The site on this DUF4031 domain-containing protein from Micrococcales poses a mixed chemical problem. Its strands, loops and helix place greasy side chains beside charged and polar ones, so a binder must cover the former without stranding the latter.

Target sequence: MTVYVDNAYIPAKVRSGSFVHDSRWCHMTADSTEELITFAVGLGLQPKYIQHRGTWKEHFDVTESKRRLAVTKGAVEVSYRDHVMAMAQRRTTDSGTKDKKSVEPQTPQ

Starting nanobody: DVQLVESGGGVVQPGGSLRLSCVASGYTSSINIMGWYRQAPGKEREKVAHISSSGYTGYADSAKGRFTISRDESKNTVYLQMNSLRPEDTAAYYCRARNLFRGDGYWGQGTLVTVSS

Predicted complex (target, then binder):
Amino acid sequence: MTVYVDNAYIPAKVRSGSFVHDSRWCHMTADSTEELITFAVGLGLQPKYIQHRGTWKEHFDVTESKRRLAVTKGAVEVSYRDHVMAMAQRRTTDSGTKDKKSVEPQTPQ
Amino acid sequence: DVQLVESGGGVVQPGGSLRLSCVASGYTSSINIMGWYRQAPGKEREKVAHISSSGYTGYADSAKGRFTISRDESKNTVYLQMNSLRPEDTAAYYCRARNLFRGDGYWGQGTLVTVSS
Repeated sequence: MTVYVDNAYIPAKVRSGSFVHDSRWCHMTADSTEELITFAVGLGLQPKYIQHRGTWKEHFDVTESKRRLAVTKGAVEVSYRDHVMAMAQRRTTDSGTKDKKSVEPQTPQ
Repeated sequence: DVQLVESGGGVVQPGGSLRLSCVASGYTSSINIMGWYRQAPGKEREKVAHISSSGYTGYADSAKGRFTISRDESKNTVYLQMNSLRPEDTAAYYCRARNLFRGDGYWGQGTLVTVSS
């Protein structure tokens, strides 16, 4: 079970009451939809803000502060490039079997 | 197919240091995350540290401040520098390499670390 956050830092403006603030946004994904939503709720995000649910592009957009909180809660930091490439590979692997198993060593052989 | 070969384990006294190495070979271009896990007899395997291909690192609480993970990109090699070793660090240490969104990944055969007087 793993949650990932990238370093996209995409600029955007965010309203806070009558003020507009500059913000930077990153992407948060997980190995499954259930893991992603559960983790996002733990950060205080509402499930309805999930993007592209059920598709290979499934993610939450997170502010810098939510990104930092995610990392303290165990999210794995990755580069934006690696994140996008891995998501694209999820699309192409839907039609084929993917190796979900690891060769996990037994306790000392 | 990726092969991982660990080295650097051994017997050391409490307070001592060891440096573990993990050399990756094969189709490593798709590997995004490498890390170290350990398993003591009768215990569950636990993460020790990880490093992403872009250099982001993370540590288990038991490792913070004592262990350092690092990477030599030119040699497809990941290191775990272990300082201030304690008897409770005694375990088999395993290297792991994986892609994002794949929970399984590849494992090395392990290297034994024994901390005792």

All structures and binding effects here are inferred by computation, not observed. Numbering runs sequentially along each chain, with no antibody scheme. Mutations are always in the binder, and each variant is built on and compared with the reference, the best design so far.

## Variant 1

Q: In CDR2, S54 grazes target V78 and S79, while Y56 hydrogen-bonds to target N7 and rests on E77 and V78. What follows from S to L at position 54 with Y to L at position 56?

A: The pair is predicted to be very harmful, leaving no reliable pose. Removing both hydroxyls may cost polar interactions, but neither mutation is isolated.

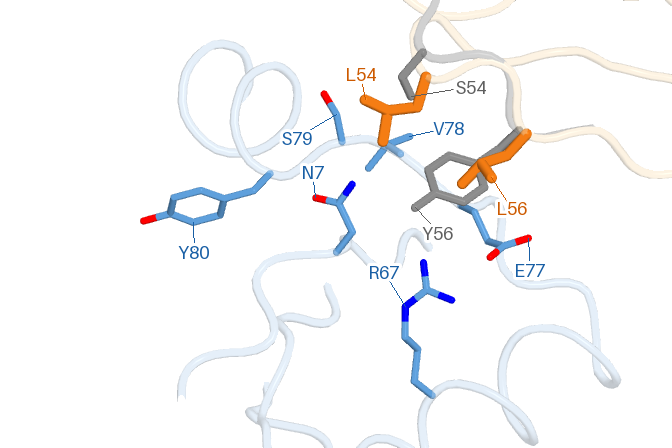
Leucines at 54 and 56, overlaid on the earlier pose near target N7, E77, V78 and S79, with old side chains gray, new ones orange and target residues blue. Throughout, dashed lines are the polar contacts of just the one model drawn; the text follows the consensus of the predictions, so the two can differ.

## Variant 2

Q: In CDR3, R98 hydrogen-bonds to target Y4. F101 nestles among target Y4, T29, A30, A86, M87 and R90, its backbone bonding to Y4 and D31. What about R to T at position 98 with F to D at position 101?

A: This is predicted to be very harmful. No convincing complex forms, plausibly because a small carboxylate cannot replace a ring in a largely nonpolar pocket, and threonine lacks arginine's reach.

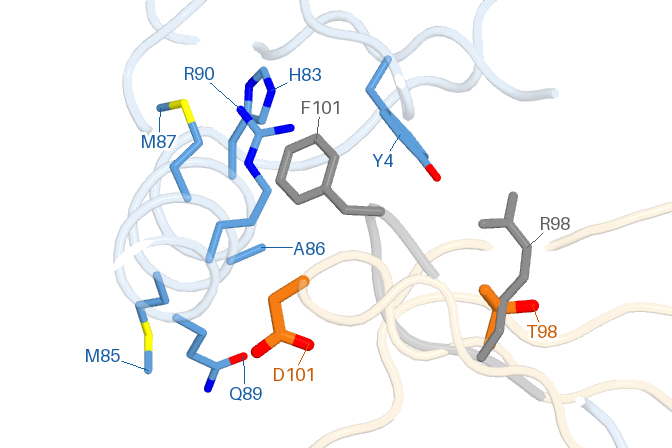
T98 and D101, overlaid on the earlier pose near target Y4, A86, M87 and R90.

## Variant 3

Q: Y56 bonds to target N7, and R98 to target Y4. How does Y to T at position 56 fare with R to Y at position 98?

A: The combination is predicted to be severely harmful, and the binder's placement becomes uncertain. Losing either hydrogen bond could contribute.

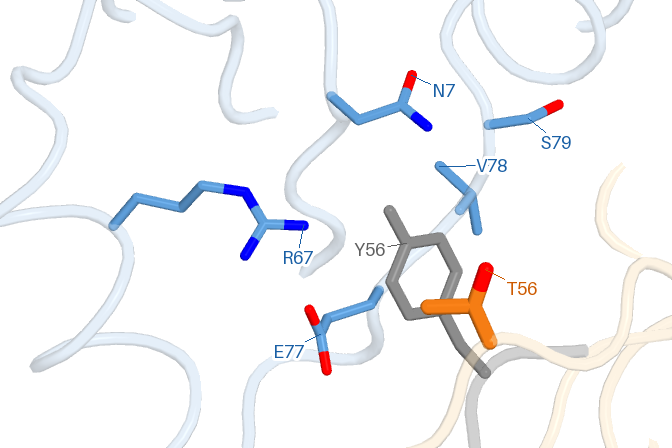
Y to T at position 56, near target N7, E77 and V78.

## Variant 4

Q: N32 in CDR1 brushes target D82, and F101 fills the pocket beside target Y4. What comes of N to I at position 32 with F to Y at position 101?

A: Together they are predicted to be harmful. The binder shifts: I32 lies against target D82, and Y101 leaves the pocket for target Q89, R90 and T93. Binder L100 loses target V78 and H83. New hydrogen bonds elsewhere apparently fail to repay the lost packing, and either mutation could drive the shift.

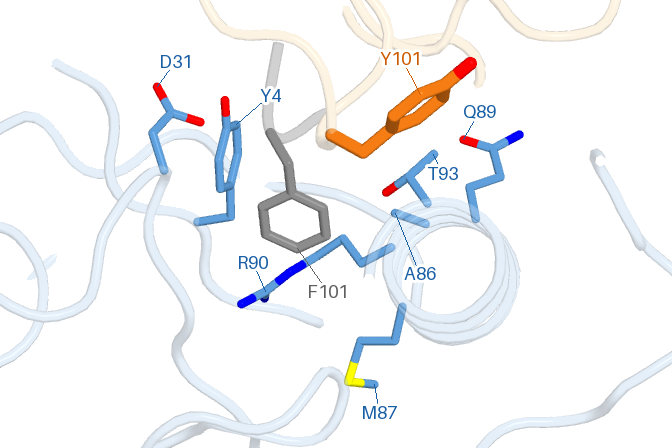
F to Y at position 101, with target Y4, Q89, R90 and T93.

## Variant 5

Q: L100 in CDR3 sits against target Y4, V78, H83 and A86. What does L to M at position 100 do?

A: It is predicted to be helpful. M100 keeps those neighbours and reaches target D82, while binder N99 gains a hydrogen bond to target Q89. The flexible, unbranched chain probably fits this surface better. The reference now carries M100.

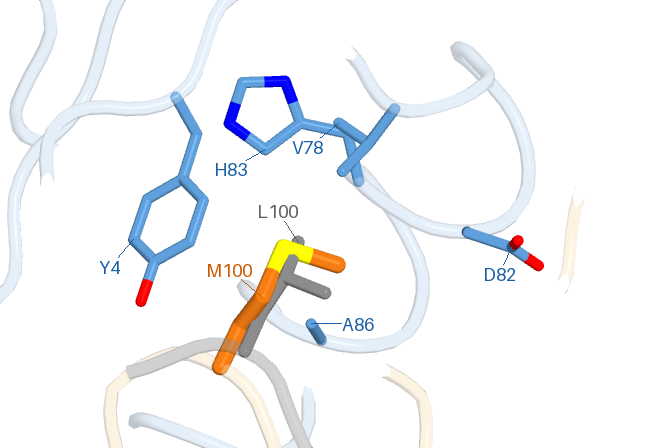
L to M at position 100, among target Y4, V78, D82, H83 and A86.

## Variant 6

Q: I33 in CDR1 leans on target Y4. What happens with I to E at position 33?

A: This single mutation is predicted to be very harmful, with no dependable pose. It probably buries a charge, at the cost of stripping away its water.

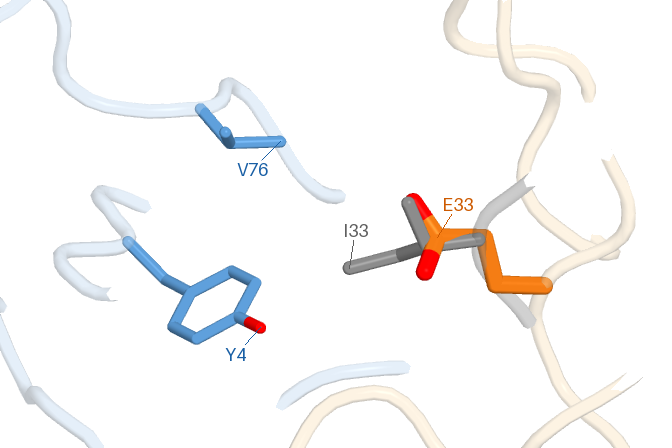
I to E at position 33, beside target Y4 and V76.

## Variant 7

Q: Y56 touches target N7, E77 and V78, and F101 occupies its pocket. What of Y to R at position 56 with F to I at position 101?

A: The variant is predicted to be strongly harmful and finds no credible pose. Arginine might seem suited to target E77, but both rings are gone, and isoleucine may fill the pocket poorly.

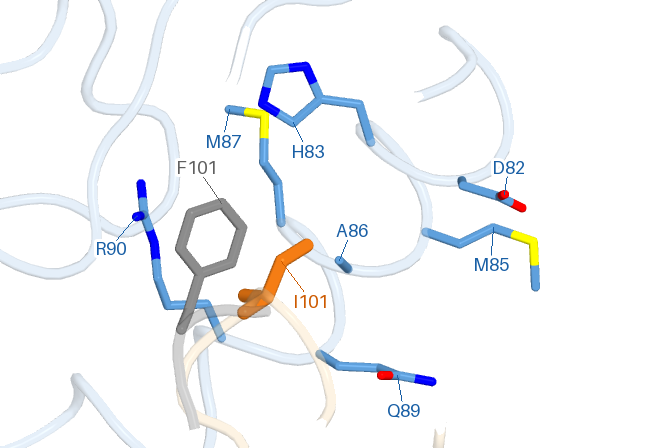
F to I at position 101, overlaid on the earlier pose near target A86, M87 and R90.

## Variant 8

Q: M100 covers the patch around target V78 and A86, and R102 touches target T93. What results from M to L at position 100 with R to S at position 102?

A: These mutations are predicted to be very harmful, and docking becomes unreliable. The starting design docks with L100 and differs from this variant only at 102, suggesting that R102 matters more than its modest contact implies.

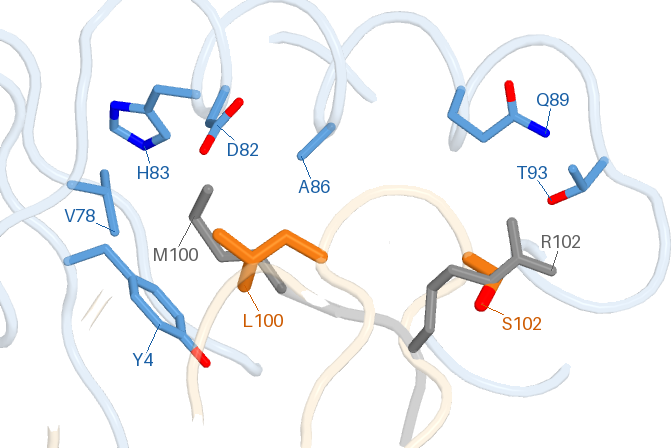
L100 and S102, with target Y4, V78, A86 and T93.

## Variant 9

Q: S53 hydrogen-bonds to target D82, and S54 skims target S79 and D82. What is the effect of S to R at position 53 with S to Y at position 54?

A: The pair is predicted to be harmless, about level with the reference, which stays. Both new residues bond to target D82 through backbone, and Y54 lies along target R81, D82 and M85. Bonds to target E77 appear while those to N7 and Q89 vanish, so gains and losses seem to cancel.

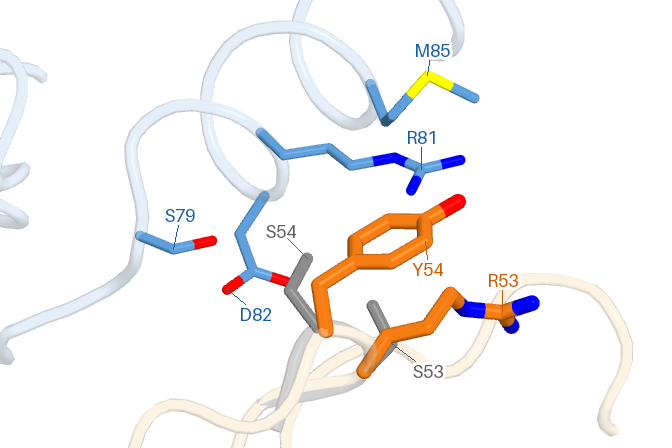
R53 and Y54 near target R81, D82 and M85, with the old binder overlaid on the new pose.

## Variant 10

Q: S52 hardly meets target E77 and V78, while Y56 touches both and bonds to target N7. How about S to A at position 52 with Y to V at position 56?

A: This variant is predicted to be helpful. A52 makes little contact, and V56 rests on target E77, V78 and S79. Binder H50 now bonds to target E77's backbone, and binder S54's backbone to target D82, though bonds from binder S53 and N99 disappear. The smaller pair may let CDR2 settle better, and the N7 bond appears dispensable. Both mutations join the reference.

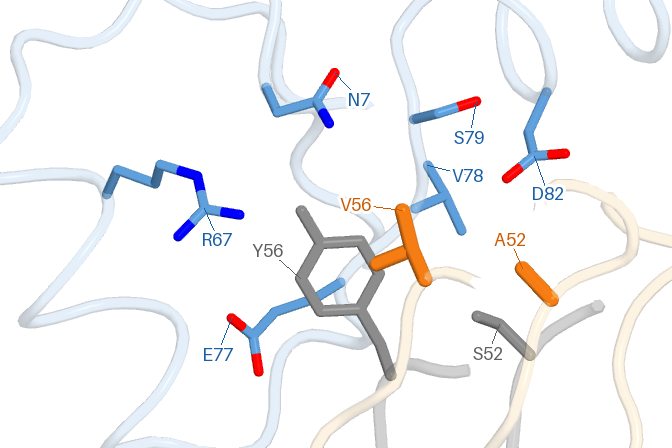
A52 and V56, near target N7, E77, V78 and S79.

## Variant 11

Q: F101 fills its pocket, and R102 now hydrogen-bonds to target T93 and the backbone of Q89. What follows from F to W at position 101 with R to I at position 102?

A: The change is predicted to be very harmful, yielding no trustworthy pose. Tryptophan may be too large, and isoleucine's side chain cannot hydrogen-bond.

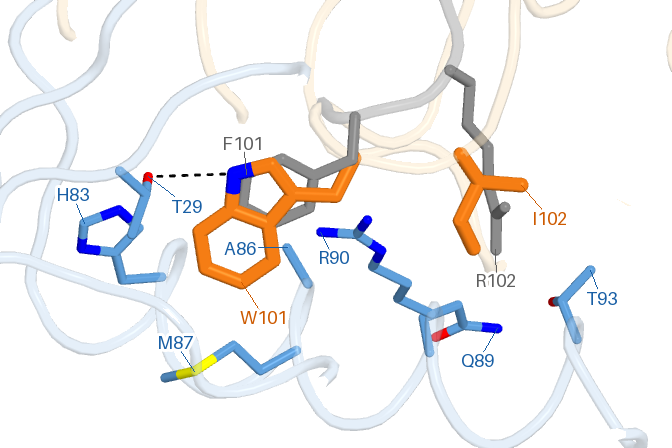
W101 and I102, near target T29, M87, Q89, R90 and T93.

## Variant 12

Q: S53 now only grazes target D82, and F101 lines the pocket. What about S to M at position 53 with F to Q at position 101?

A: Jointly they are predicted to be harmful. M53 adds little. Q101 bonds to target T29 and keeps the backbone bond to D31, but loses the ring's other packing, and binder I33 slips off target Y4. A hydrogen bond seems a poor substitute for filling the pocket.

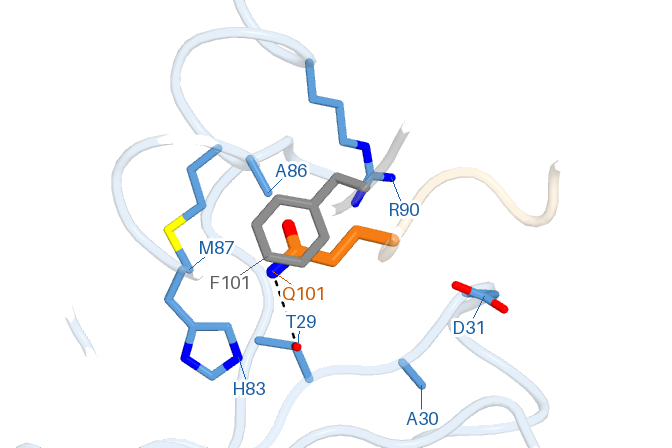
F to Q at position 101, with target T29, D31, A86 and M87.

## Variant 13

Q: T57 and G58 in CDR2 scarcely reach target E77. What comes of T to Y at position 57 with G to D at position 58?

A: They are predicted to be severely harmful, leaving the pose unresolved. Such light contacts do not explain this, although D58 might repel target E77 or strain the backbone.

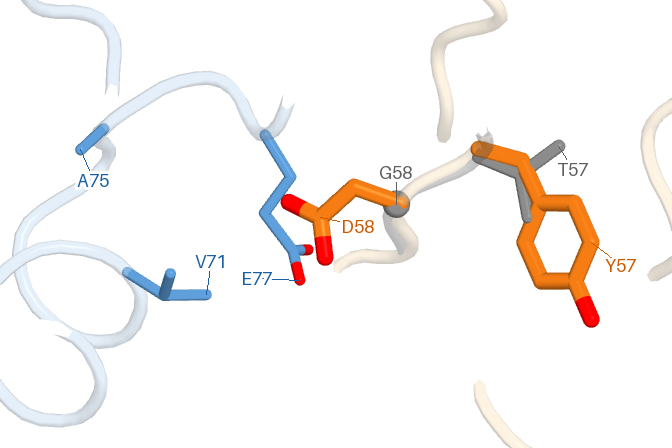
Y57 and D58, overlaid on the earlier pose near target V71, A75 and E77.

## Variant 14

Q: N32 brushes target A86, and F101 packs between target Y4 and the helix. How does N to A at position 32 fare with F to R at position 101?

A: The result is predicted to be very harmful. No stable placement emerges, perhaps because R101 brings positive charge into a greasy pocket bordered by target R90.

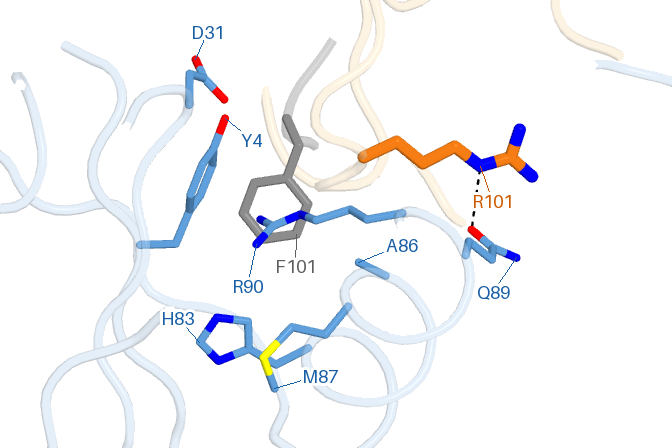
F to R at position 101, near target Y4, M87 and R90.

## Variant 15

Q: N99 just reaches target Q89, and F101 packs against target T29 and its neighbours. What does N to R at position 99 do with F to Y at position 101?

A: The pair is predicted to be helpful. R99 lies along target Q89 and bonds to its backbone. Unlike in variant 4, Y101 stays in the pocket, adding a hydrogen bond to target T29, though binder I33 loses its packing on target Y4. Either new bond could explain the gain, and both mutations enter the reference.

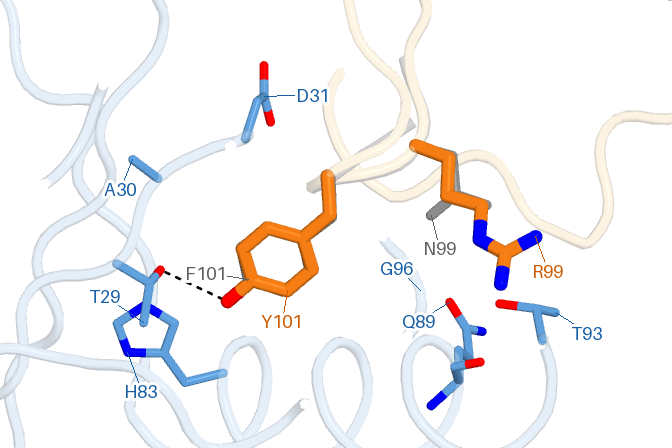
R99 and Y101, with target T29, D31 and Q89.

## Variant 16

Q: S54 now hydrogen-bonds to target S79 and D82. What happens with S to L at position 54 alone?

A: It is predicted to be harmful. L54 touches target S79, R81 and D82 and retains the backbone bond to D82, while binder Y101 gains a bond to target H83. Losing serine's side-chain bonds probably outweighs these additions. Tyrosine was tolerated here before those bonds existed.

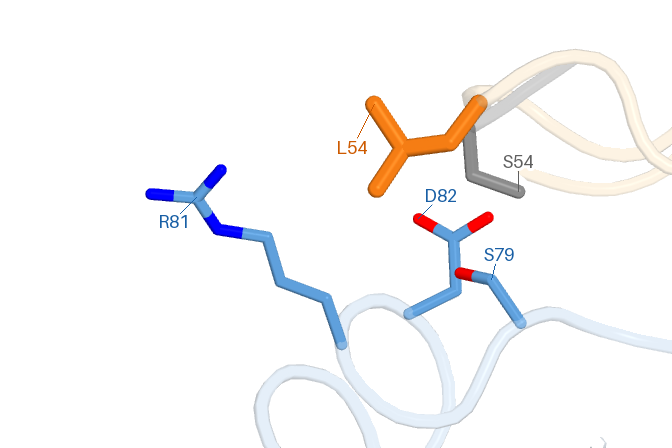
S to L at position 54, beside target S79, R81 and D82.

## Variant 17

Q: I33 now grazes target V76 and V78, and Y101 fills the pocket, bonding to target T29. What of I to V at position 33 with Y to T at position 101?

A: This is predicted to be very harmful. V33 keeps the same light contacts, but T101 touches only target Q89. The vacated pocket is the likelier cause, despite a new backbone bond from binder M100 to target R90.

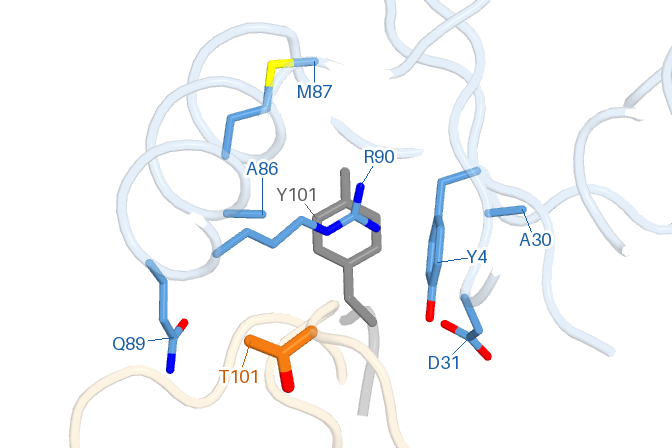
Y to T at position 101, with target Y4, A86, Q89 and R90.

## Variant 18

Q: M100 touches target Y4, V78 and A86, and Y101 bonds to target T29. What results from M to L at position 100 with Y to F at position 101?

A: Restoring these original residues is predicted to be harmful. L100 misses target V78, and F101 keeps the packing without the T29 bond. Both losses may count, even though binder I33 regains target Y4.

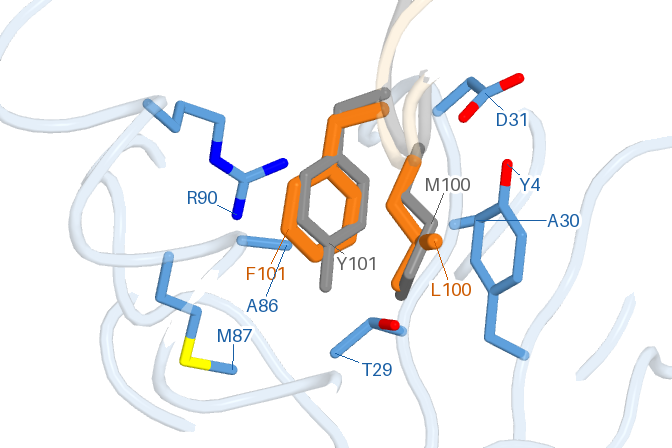
L100 and F101, among target Y4, T29, A86 and M87.

## What the target wants

The best design is variant 15, predicted to be far better than the start, with a confidently modelled interface. It carries A52, V56, R99, M100 and Y101.

Final sequence: DVQLVESGGGVVQPGGSLRLSCVASGYTSSINIMGWYRQAPGKEREKVAHIASSGVTGYADSAKGRFTISRDESKNTVYLQMNSLRPEDTAAYYCRARRMYRGDGYWGQGTLVTVSS

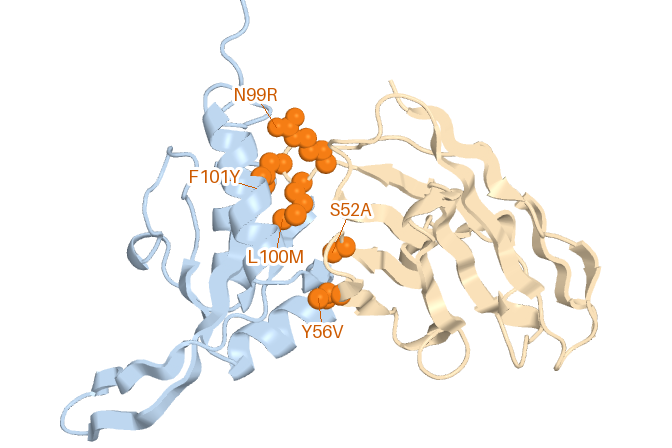
The final complex, with target pale blue, binder pale orange and side chains that differ from the start as orange spheres.

The predictions favor a CDR3 anchor: a phenylalanine-sized ring at 101 between target Y4 and the helix, preferably tyrosine reaching T29, beside flexible methionine at 100. Around these, they favor arginines at 98, bonding to target T2 and Y4, at 99, meeting target Q89, and at 102. In CDR2, they favor H50 against target V76 and E77, serine at 54 for target S79 and D82, and compact A52 with V56.

They disfavor glutamate at 33 and leucine at 54. Small, charged or oversized residues at 101, and bulk at 57 with acid at 58, also look worth avoiding, though that evidence comes from paired mutations.